# Substitutions in a minibinder against a phosphodiester glycosidase domain-containing protein

Target sequence: MSRFAPATPLLLSLLLTSCSPAQGVRVERITGGGMLYTVATVDPARDQLTLHWLNPATGKPYSSFAQLGSRLGKQGKKLLFATNSGIYMPGPKPLGLHVEGGKTLVGLNNAGKGGGNFALLPNGVFWLRGKKAGVTETQAYRKLGLAPDYATQSGPLLVANGKLHPDFNKSGTSFKVRSGVGVCGGGKVRFAISAGPVNFYSFATFFRDTLGCPDALYLDGSISAYATPDTDTQFTEFAGIWAVTAR

Starting binder sequence: MYTEEEIARKKEQFIEEFESALEKSREAKIEVARKMQSFLEELIKNGQYTPEQAAELWPALVREIKERFGLNR

The predicted pose of the binder on its target:
């Protein structure tokens, strides 16, 4: 942190974080509701968070964290964290809104019918614009007229304005390893993936109550995954991939 | 409760099932992954593994599959 030796009486809390978490993202294990989660915390005002689908060199989907990381590495970017993005179909292709660098590659799916978890309304959009991030319900997003830098549509919404999705209940019987994204205190973005199967109620309350995220969106990867420099849990191909890089 | 030998046998069974699924479909691979995750859930629920131990086991299984079948790219 300090660039010089001269002013370092640094007994103090310089060591609060054990000094060397991932540069530009903090990845940590957090317990909530009796389950362990991997949580990546990203500051959209400071960190490089981007969305990827098609490799411009080949015109084909990256499909994997490893392929994306290799491409980004050739551009001088170190991949610090990656995870699956929103809902998708074979190809693999995003099923709903997908925006990269201000360019809409797949349009907003505003029919509310997409099958599976996406059809469990309300669903929504995770978006980045400038130094800000948001998770916004699909119809509300459409009314905003926002031109985001990056966006993915997915569903269901987990938390909206501090309230859980209306169809979630504590006794829900669908248990899966789940991943999602929240916009949390201080405008921080938090990605979370459960270490084991959870229902939607437990997952949504993890975002709202443990992570402090008033808005959160389910990222349905079928077999959700993440990667760091030390770990890659990807088992199946993805369409969109969220990546945090340094440099 | 599973013995260590039974856990090892389950891991090899999942790897063999994944090998079979490679020739079939993405859906077949997803089904193997879901069986593996259900087994990890059983280990947590029966007290044999903490969530932390299960969280380390999953990446190790994925790495073994990728190395064995050349899926590291």
């Amino acid at each position: 942190m300090s660039r010089f030796a001269p002013a370092t009486p640094l007994l103090l809390s310089l060591l609060l974080t054990s000094c060397s978490p991932a540069q530009g993202v903090r990845v940590e294990r957090i317990t909530g509701g009796g389950m362990l989660y991997t949580v990546a915390t990203v500051d959209p005002a400071r960190d490089q968070l981007t969305l990827h689908w098609l490799n411009p060199a080949t015109g084909k989907p990256y499909s994997s964290f490893a392929q994306l990381g290799s491409r980004l590495g050739k551009q001088g970017k170190k991949l610090l964290f990656a995870t699956n993005s929103g809902i998708y179909m074979p190809g693999p292709k995003p099923l709903g809104l997908h925006v990269e660098g201000g360019k809409t590659l797949v349009g907003l799916n505003n029919a509310g019918k997409g099958g599976g978890n996406f059809a469990l309304l309300p669903n929504g959009v995770f978006w980045l614009r400038g130094k800000k991030a948001g998770v916004t319900e699909t119809q509300a997003y459409r009314k905003l007229g926002l031109a985001p830098d990056y966006a993915t549509q997915s569903g269901p919404l987990l938390v909206a304005n501090g309230k859980l999705h209306p169809d979630f209940n504590k006794s829900g019987t669908s248990f899966k390893v789940r991943s999602g994204v929240g916009v949390c205190g201080g405008g921080k973005v938090r990605f979370a993936i459960s270490a084991g199967p959870v229902n939607f109620y437990s997952f949504a309350t993890f975002f709202r109550d443990t992570l402090g995220c008033p808005d959160a969106l389910y990222l349905d990867g079928s077999i959700s995954a993440y990667a760091t420099p030390d770990t890659d849990t990807q088992f199946t191909e993805f369409a969109g991939i969220w990546a945090v890089t340094a440099r | 409760m599973y013995t260590e030998e039974e856990i090892a046998r389950k891991k090899e069974q999942f790897i063999e099932e994944f090998e079979s699924a490679l020739e079939k479909s993405r859906e077949a691979k997803i089904e193997v992954a879901r069986k593996m995750q259900s087994f990890l859930e059983e280990l947590i629920k029966n007290g044999q593994y903490t969530p932390e131990q299960a969280a380390e086991l999953w990446p190790a299984l994925v790495r073994e599959i990728k190395e064995r079948f050349g899926l590291n790219r």

The target was a phosphodiester glycosidase domain-containing protein from the Terrabacteria group, or possibly one domain of it. The 73-residue binder lay against a site made mostly of loops, chiefly using its second and third helices. There the target presented nonpolar V177, P197, I223 and F235 alongside charged K176, D232 and E237. All structures and binding changes described here were computed, not measured. Each design was made from, and compared with, the best so far, termed the incumbent.

## E41M

Binder E41, in helix 2, rested against target P197. With methionine in its place, predicted target engagement was comparable to the incumbent's. M41 kept the P197 contact, which apparently needed no charge. The substitution was not retained.

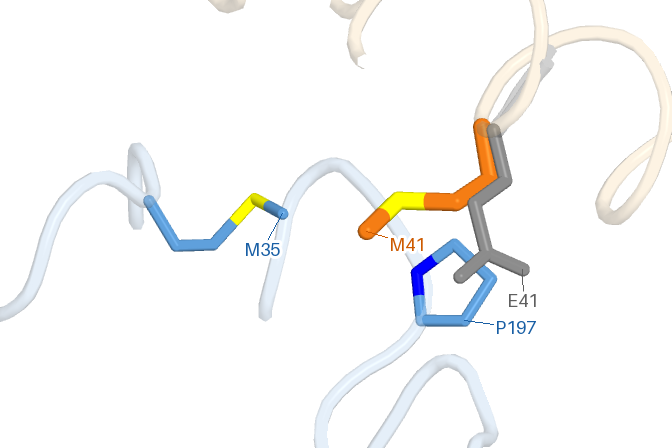
E41M near target M35 and P197, with the old side chain gray, the new one orange and target residues blue. Dashes in these pictures mark polar contacts in a single prediction; some don't hold up in repeat predictions, and the text doesn't count them.

## M36E

Binder M36, in helix 2, lay against target F235. Predicted binding by the M36E variant trailed that of the incumbent. Glutamate made no stable target contact, and binder I65 also lost F235. A carboxylate probably suited this aromatic surface poorly.

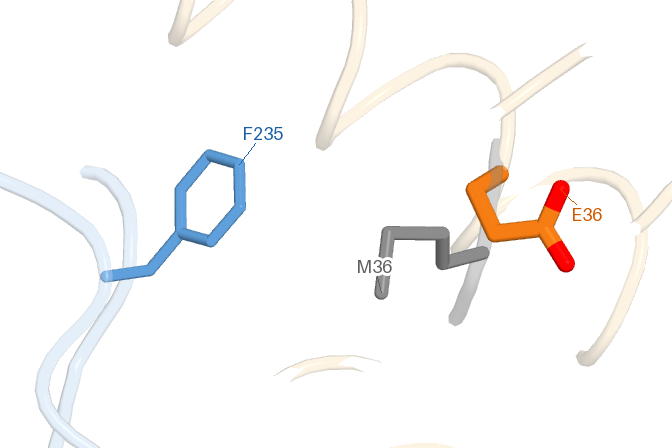
M36E beside target F235.

## I30V

Binder I30, in helix 2, contacted target I223. When the binder took on I30V, its modelled engagement was impaired. Valine still reached I223 and added target T236, but binder M36 lost target F235. Removing one carbon may have disturbed the neighboring packing.

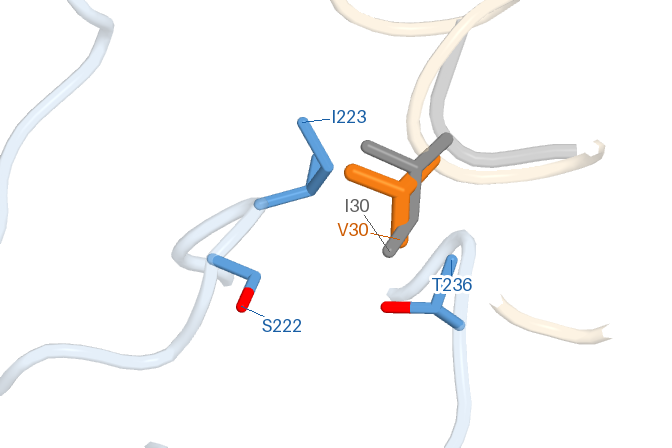
I30V with target S222, I223 and T236.

## K29L

Binder K29, in helix 2, formed a salt bridge with target E237. The K29L variant was expected to bind less avidly than the incumbent. Leucine only grazed target F235 and T236, probably too little to compensate for the lost charge pair.

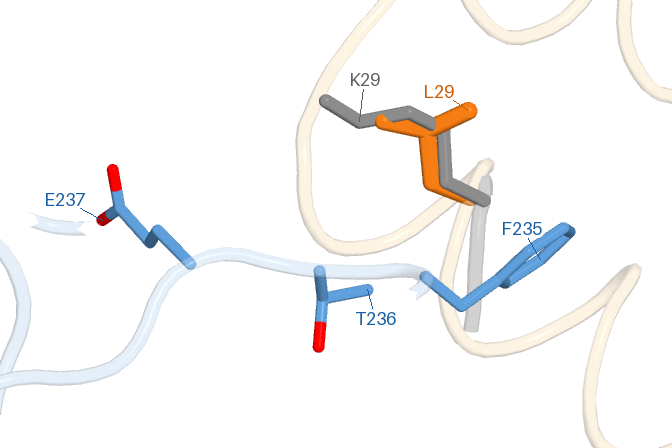
K29L with target F235, T236 and E237.

## Q37N

Binder Q37, in helix 2, leaned on target V177. The Q37N variant lost predicted affinity. Asparagine hydrogen-bonded to the target backbone at F175 and V177, while binder W58 lost target T233. The shorter amide may have made its bonds at some cost to the fit elsewhere.

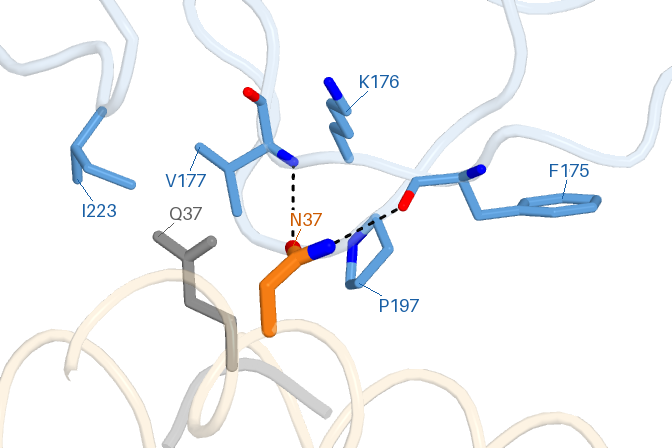
Q37N with target F175, K176 and V177.

## P59Q

Binder P59, within helix 3, touched target T231 and T233. P59Q improved predicted engagement and gave the new incumbent. Glutamine itself only brushed target A195, but the binder shifted: its I30 reached target T236, and its Q37 gained target K176 and a hydrogen bond to the V177 backbone. Some contacts were lost, including binder R26's hydrogen bond to target Y88. Proline distorts helices, so its removal plausibly allowed better seating.

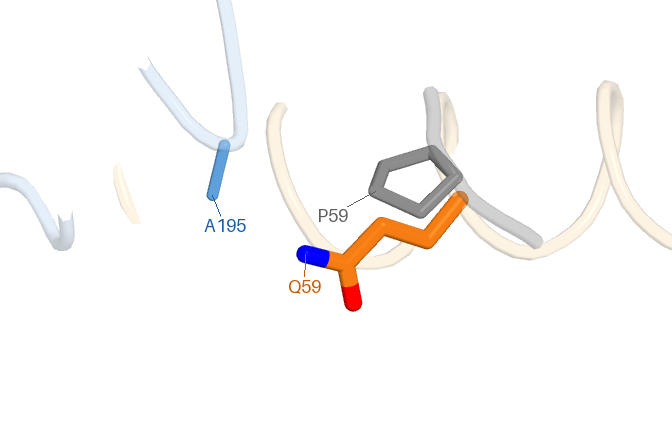
P59Q near target A195, with the old binder laid onto the new pose.

## E41S and W58I

Binder E41 now contacted target F175 and paired with K176, while binder W58, in helix 3, covered target V177, I223 and F235. Predicted binding with E41S and W58I resembled that of the incumbent, and neither was kept. Serine hydrogen-bonded to the target backbone at T173 and F175. Isoleucine lost F235, which binder M36 regained. Gains and losses may have cancelled.

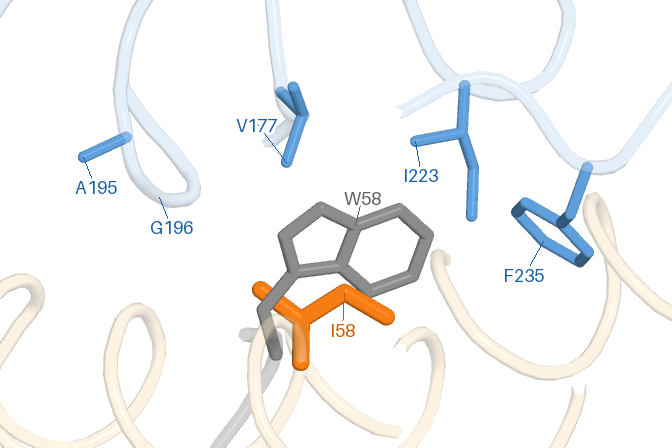
W58I with target V177, I223 and F235.

## A55Q

Binder A55, in helix 3, sat against target M35 and A195. Introducing A55Q was predicted to impair engagement. Glutamine kept both contacts, reached target G196 and hydrogen-bonded to the backbone of target L36, so the contacts did not explain the decline.

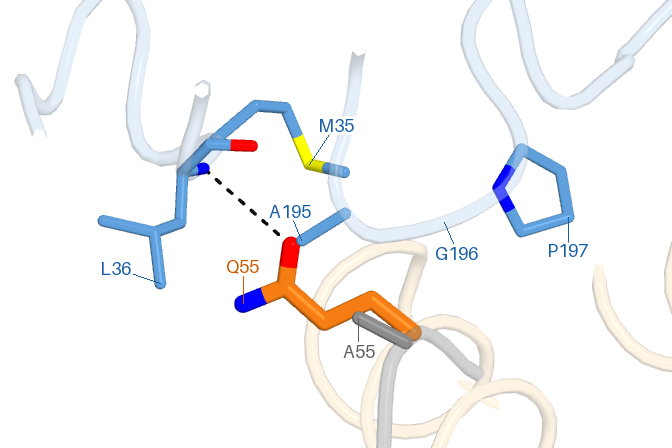
A55Q with target M35, L36, A195 and G196.

## I65E and L71F

Binder I65, in helix 3, and L71, in the following loop, both touched target F235. The variant carrying I65E and L71F was expected to bind far less avidly than the incumbent. It could not be placed reliably on the target. Added charge or bulk beside F235 could have been responsible, but the two were not separated.

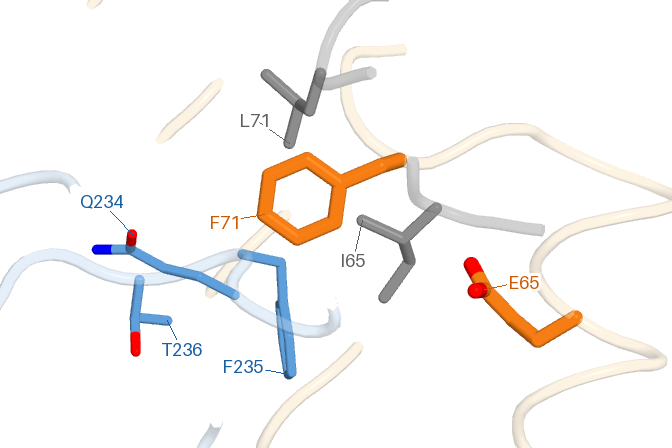
I65E and L71F near target Q234, F235 and T236, with the variant laid onto the earlier design's pose.

## R26Q

Binder R26, in helix 2, lay against target E237. The R26Q variant gained predicted affinity and became the incumbent. Glutamine contacted target T236 and E237 and hydrogen-bonded to target Y88 and the E237 backbone, although binder K29 lost its salt bridge. A side chain less bulky than arginine may have fitted this polar patch better.

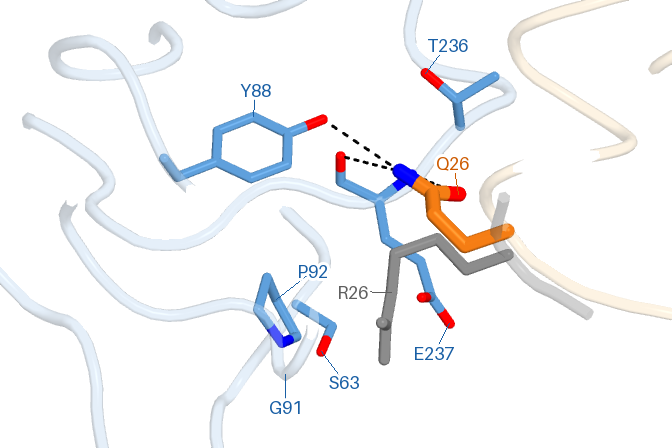
R26Q with target Y88, T236 and E237.

## Q26K

The next design put lysine in place of binder Q26, which engaged target Y88, T236 and E237. Computed engagement was comparable, and glutamine stayed. Lysine touched only E237, while binder K29 recovered its salt bridge and binder M36 regained target F235. Glutamine's hydrogen bonds therefore seemed replaceable.

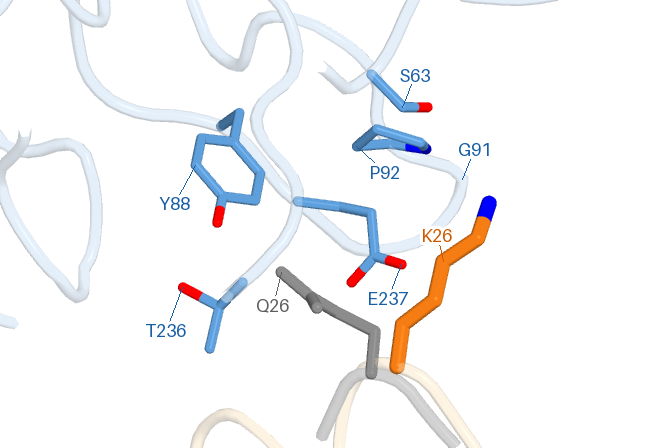
Q26K with target Y88, T236 and E237.

## R73V

Binder R73, the C-terminal residue, scarcely reached target A66. Predicted binding by the R73V variant resembled that of the incumbent, which was retained. Valine made the same marginal contact, suggesting that this position contributed little.

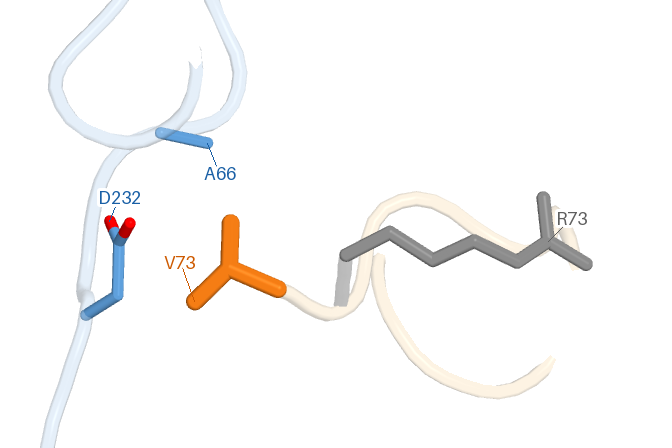
R73V near target A66 and D232.

## Q37L

Binder Q37 contacted target K176 and hydrogen-bonded to the V177 backbone. With Q37L, modelled engagement was preserved, and the incumbent stood. Leucine lost the bond and lightly touched target F175, K176, V177, P197 and I223. These largely nonpolar surroundings may explain why leucine was tolerated whereas asparagine, in the earlier pose, was not.

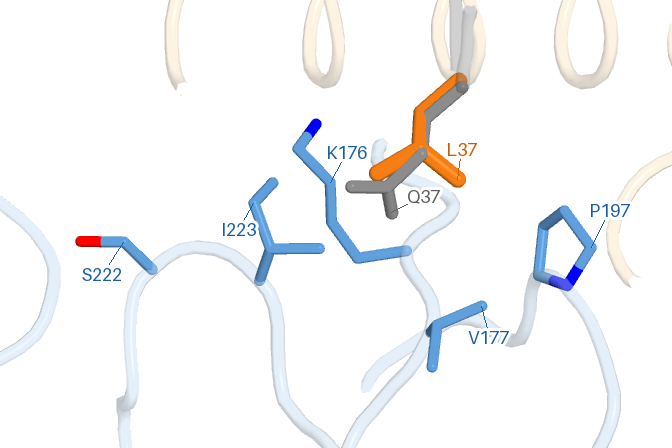
Q37L with target K176, V177, P197 and I223.

## K45V and E52M

Binder K45, in helix 2, touched target T173 and hydrogen-bonded to its backbone; binder E52, in helix 3, skimmed target G34 and M35. The variant with K45V and E52M was expected to bind more avidly than the incumbent, and both were carried forward. Valine packed against target T173 and F175, and methionine against target M35 and L36, while binder Q26 lost its bond to target Y88. Added hydrophobic contact probably helped, though neither substitution was tested alone.

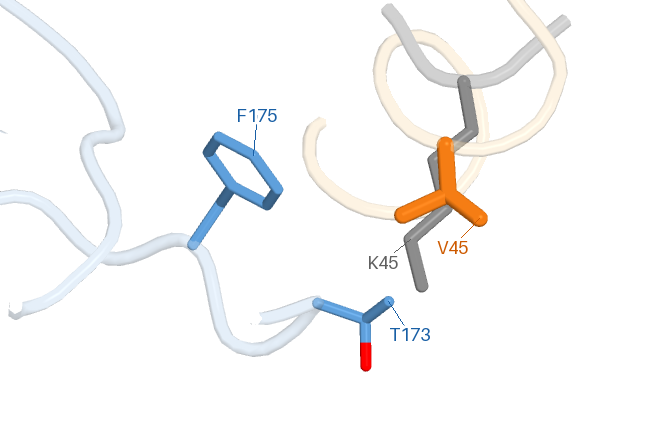
K45V with target T173 and F175.

## A55K

Binder A55 still rested on target M35 and A195. The A55K variant kept its predicted affinity but was not adopted. Lysine added target G196, while binder M52 lost target L36 and binder K66 lost its salt bridge to target D232. Size alone thus seemed unlikely to explain the earlier glutamine result, although the incumbent had since changed.

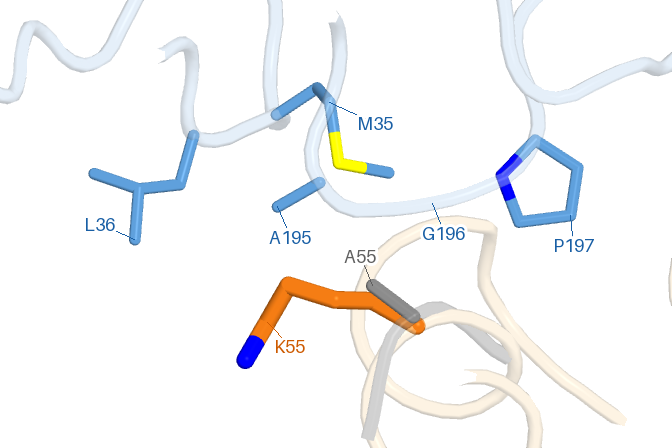
A55K with target M35, A195 and G196.

## P51I

Binder P51, early in helix 3, made glancing contact with target M35, F175 and P197. P51I left predicted engagement comparable to the incumbent's, and proline stayed. Isoleucine settled against target G34, M35 and F175, so extra packing here brought no evident benefit.

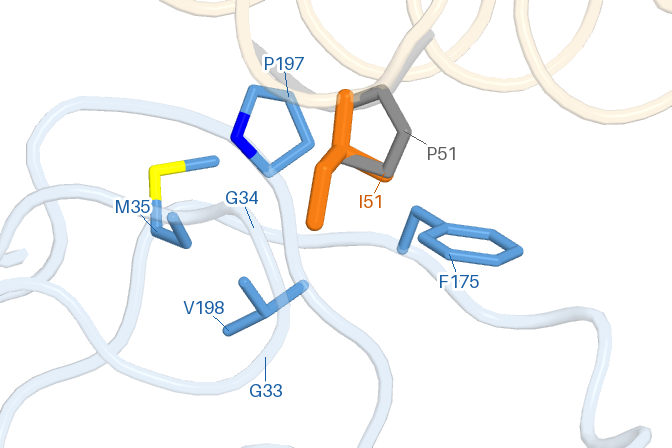
P51I with target G34, M35 and F175.

## Q26S and R34F

Binder Q26 contacted target T236 and E237, bonding to the latter's backbone; binder R34, also in helix 2, grazed target S222 and I223. Predicted binding with Q26S and R34F resembled that of the incumbent, and neither was kept. Serine hydrogen-bonded to E237, and phenylalanine lay against S222 and I223, while binder I30 lost S222. Each substitution may have been neutral, or their effects may have offset each other.

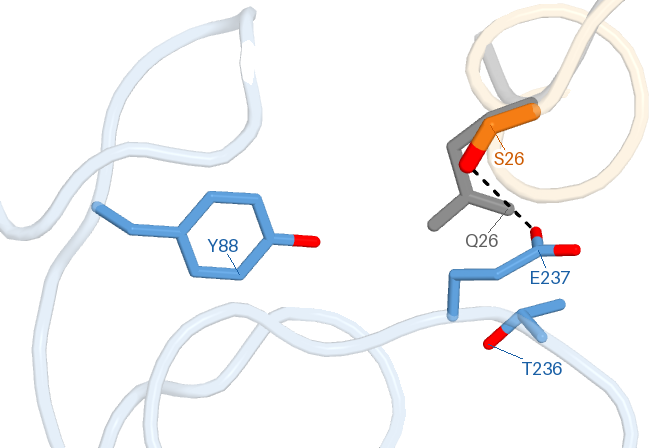
Q26S with target Y88, T236 and E237.

## A33I and E41L

Binder A33, in helix 2, nestled against target I223 and F235. Binder E41 touched target S174 and F175, bonded to the F175 backbone and formed a salt bridge with K176. Together, A33I and E41L were predicted to impair engagement severely. Isoleucine kept alanine's partners, leucine contacted target F175 and P197 without the polar bonds, and binder Q37 lost its hold on target K176 and V177. Because earlier E41 replacements were tolerated, crowding at position 33 was a plausible cause, but no design isolated it.

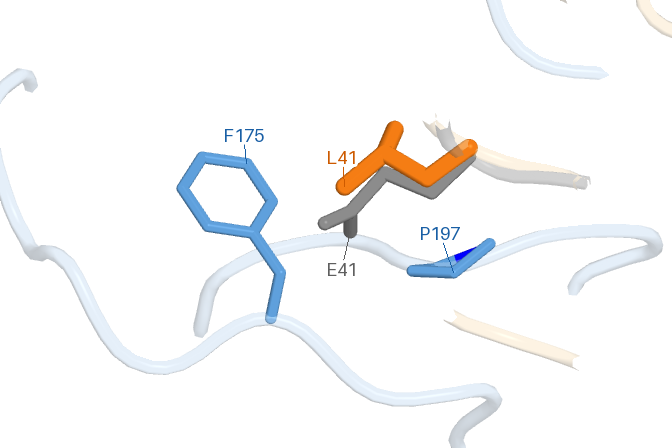
E41L near target F175 and P197, with the old binder laid onto the new pose.

## R26Q, K45V, E52M and P59Q together

The best design carried these four substitutions. It had a confidently modelled interface and was predicted to bind far better than the starting binder.

Final sequence: MYTEEEIARKKEQFIEEFESALEKSQEAKIEVARKMQSFLEELIVNGQYTPMQAAELWQALVREIKERFGLNR

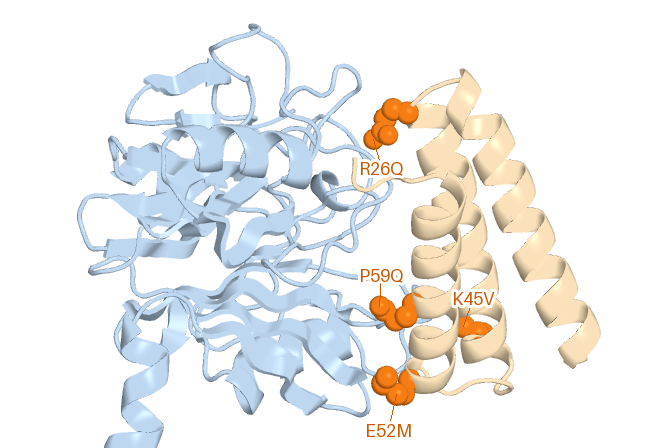
The final complex, with the target pale blue, the binder pale orange and side chains that differ from the start as orange spheres.

The predictions favored a nonpolar core around target F235, I223 and V177, supplied by binder F18, A33, M36, W58, V62, I65 and L71, with isoleucine preferred to valine at nearby position 30. They also favored glutamine over proline at binder position 59, and the nonpolar pair V45 and M52 facing target F175, M35 and L36. Binder Q26, Q37, E41 and K66 hydrogen-bonded to the target backbone, although the first three accepted some alternatives, and glutamine was preferred to arginine at position 26.

The predictions argued against glutamate at binder position 36, leucine at 29, asparagine at 37 and glutamine at 55. They were least favorable to the two paired substitutions that brought charge or bulk to the core around target F235: I65E with L71F, and A33I with E41L.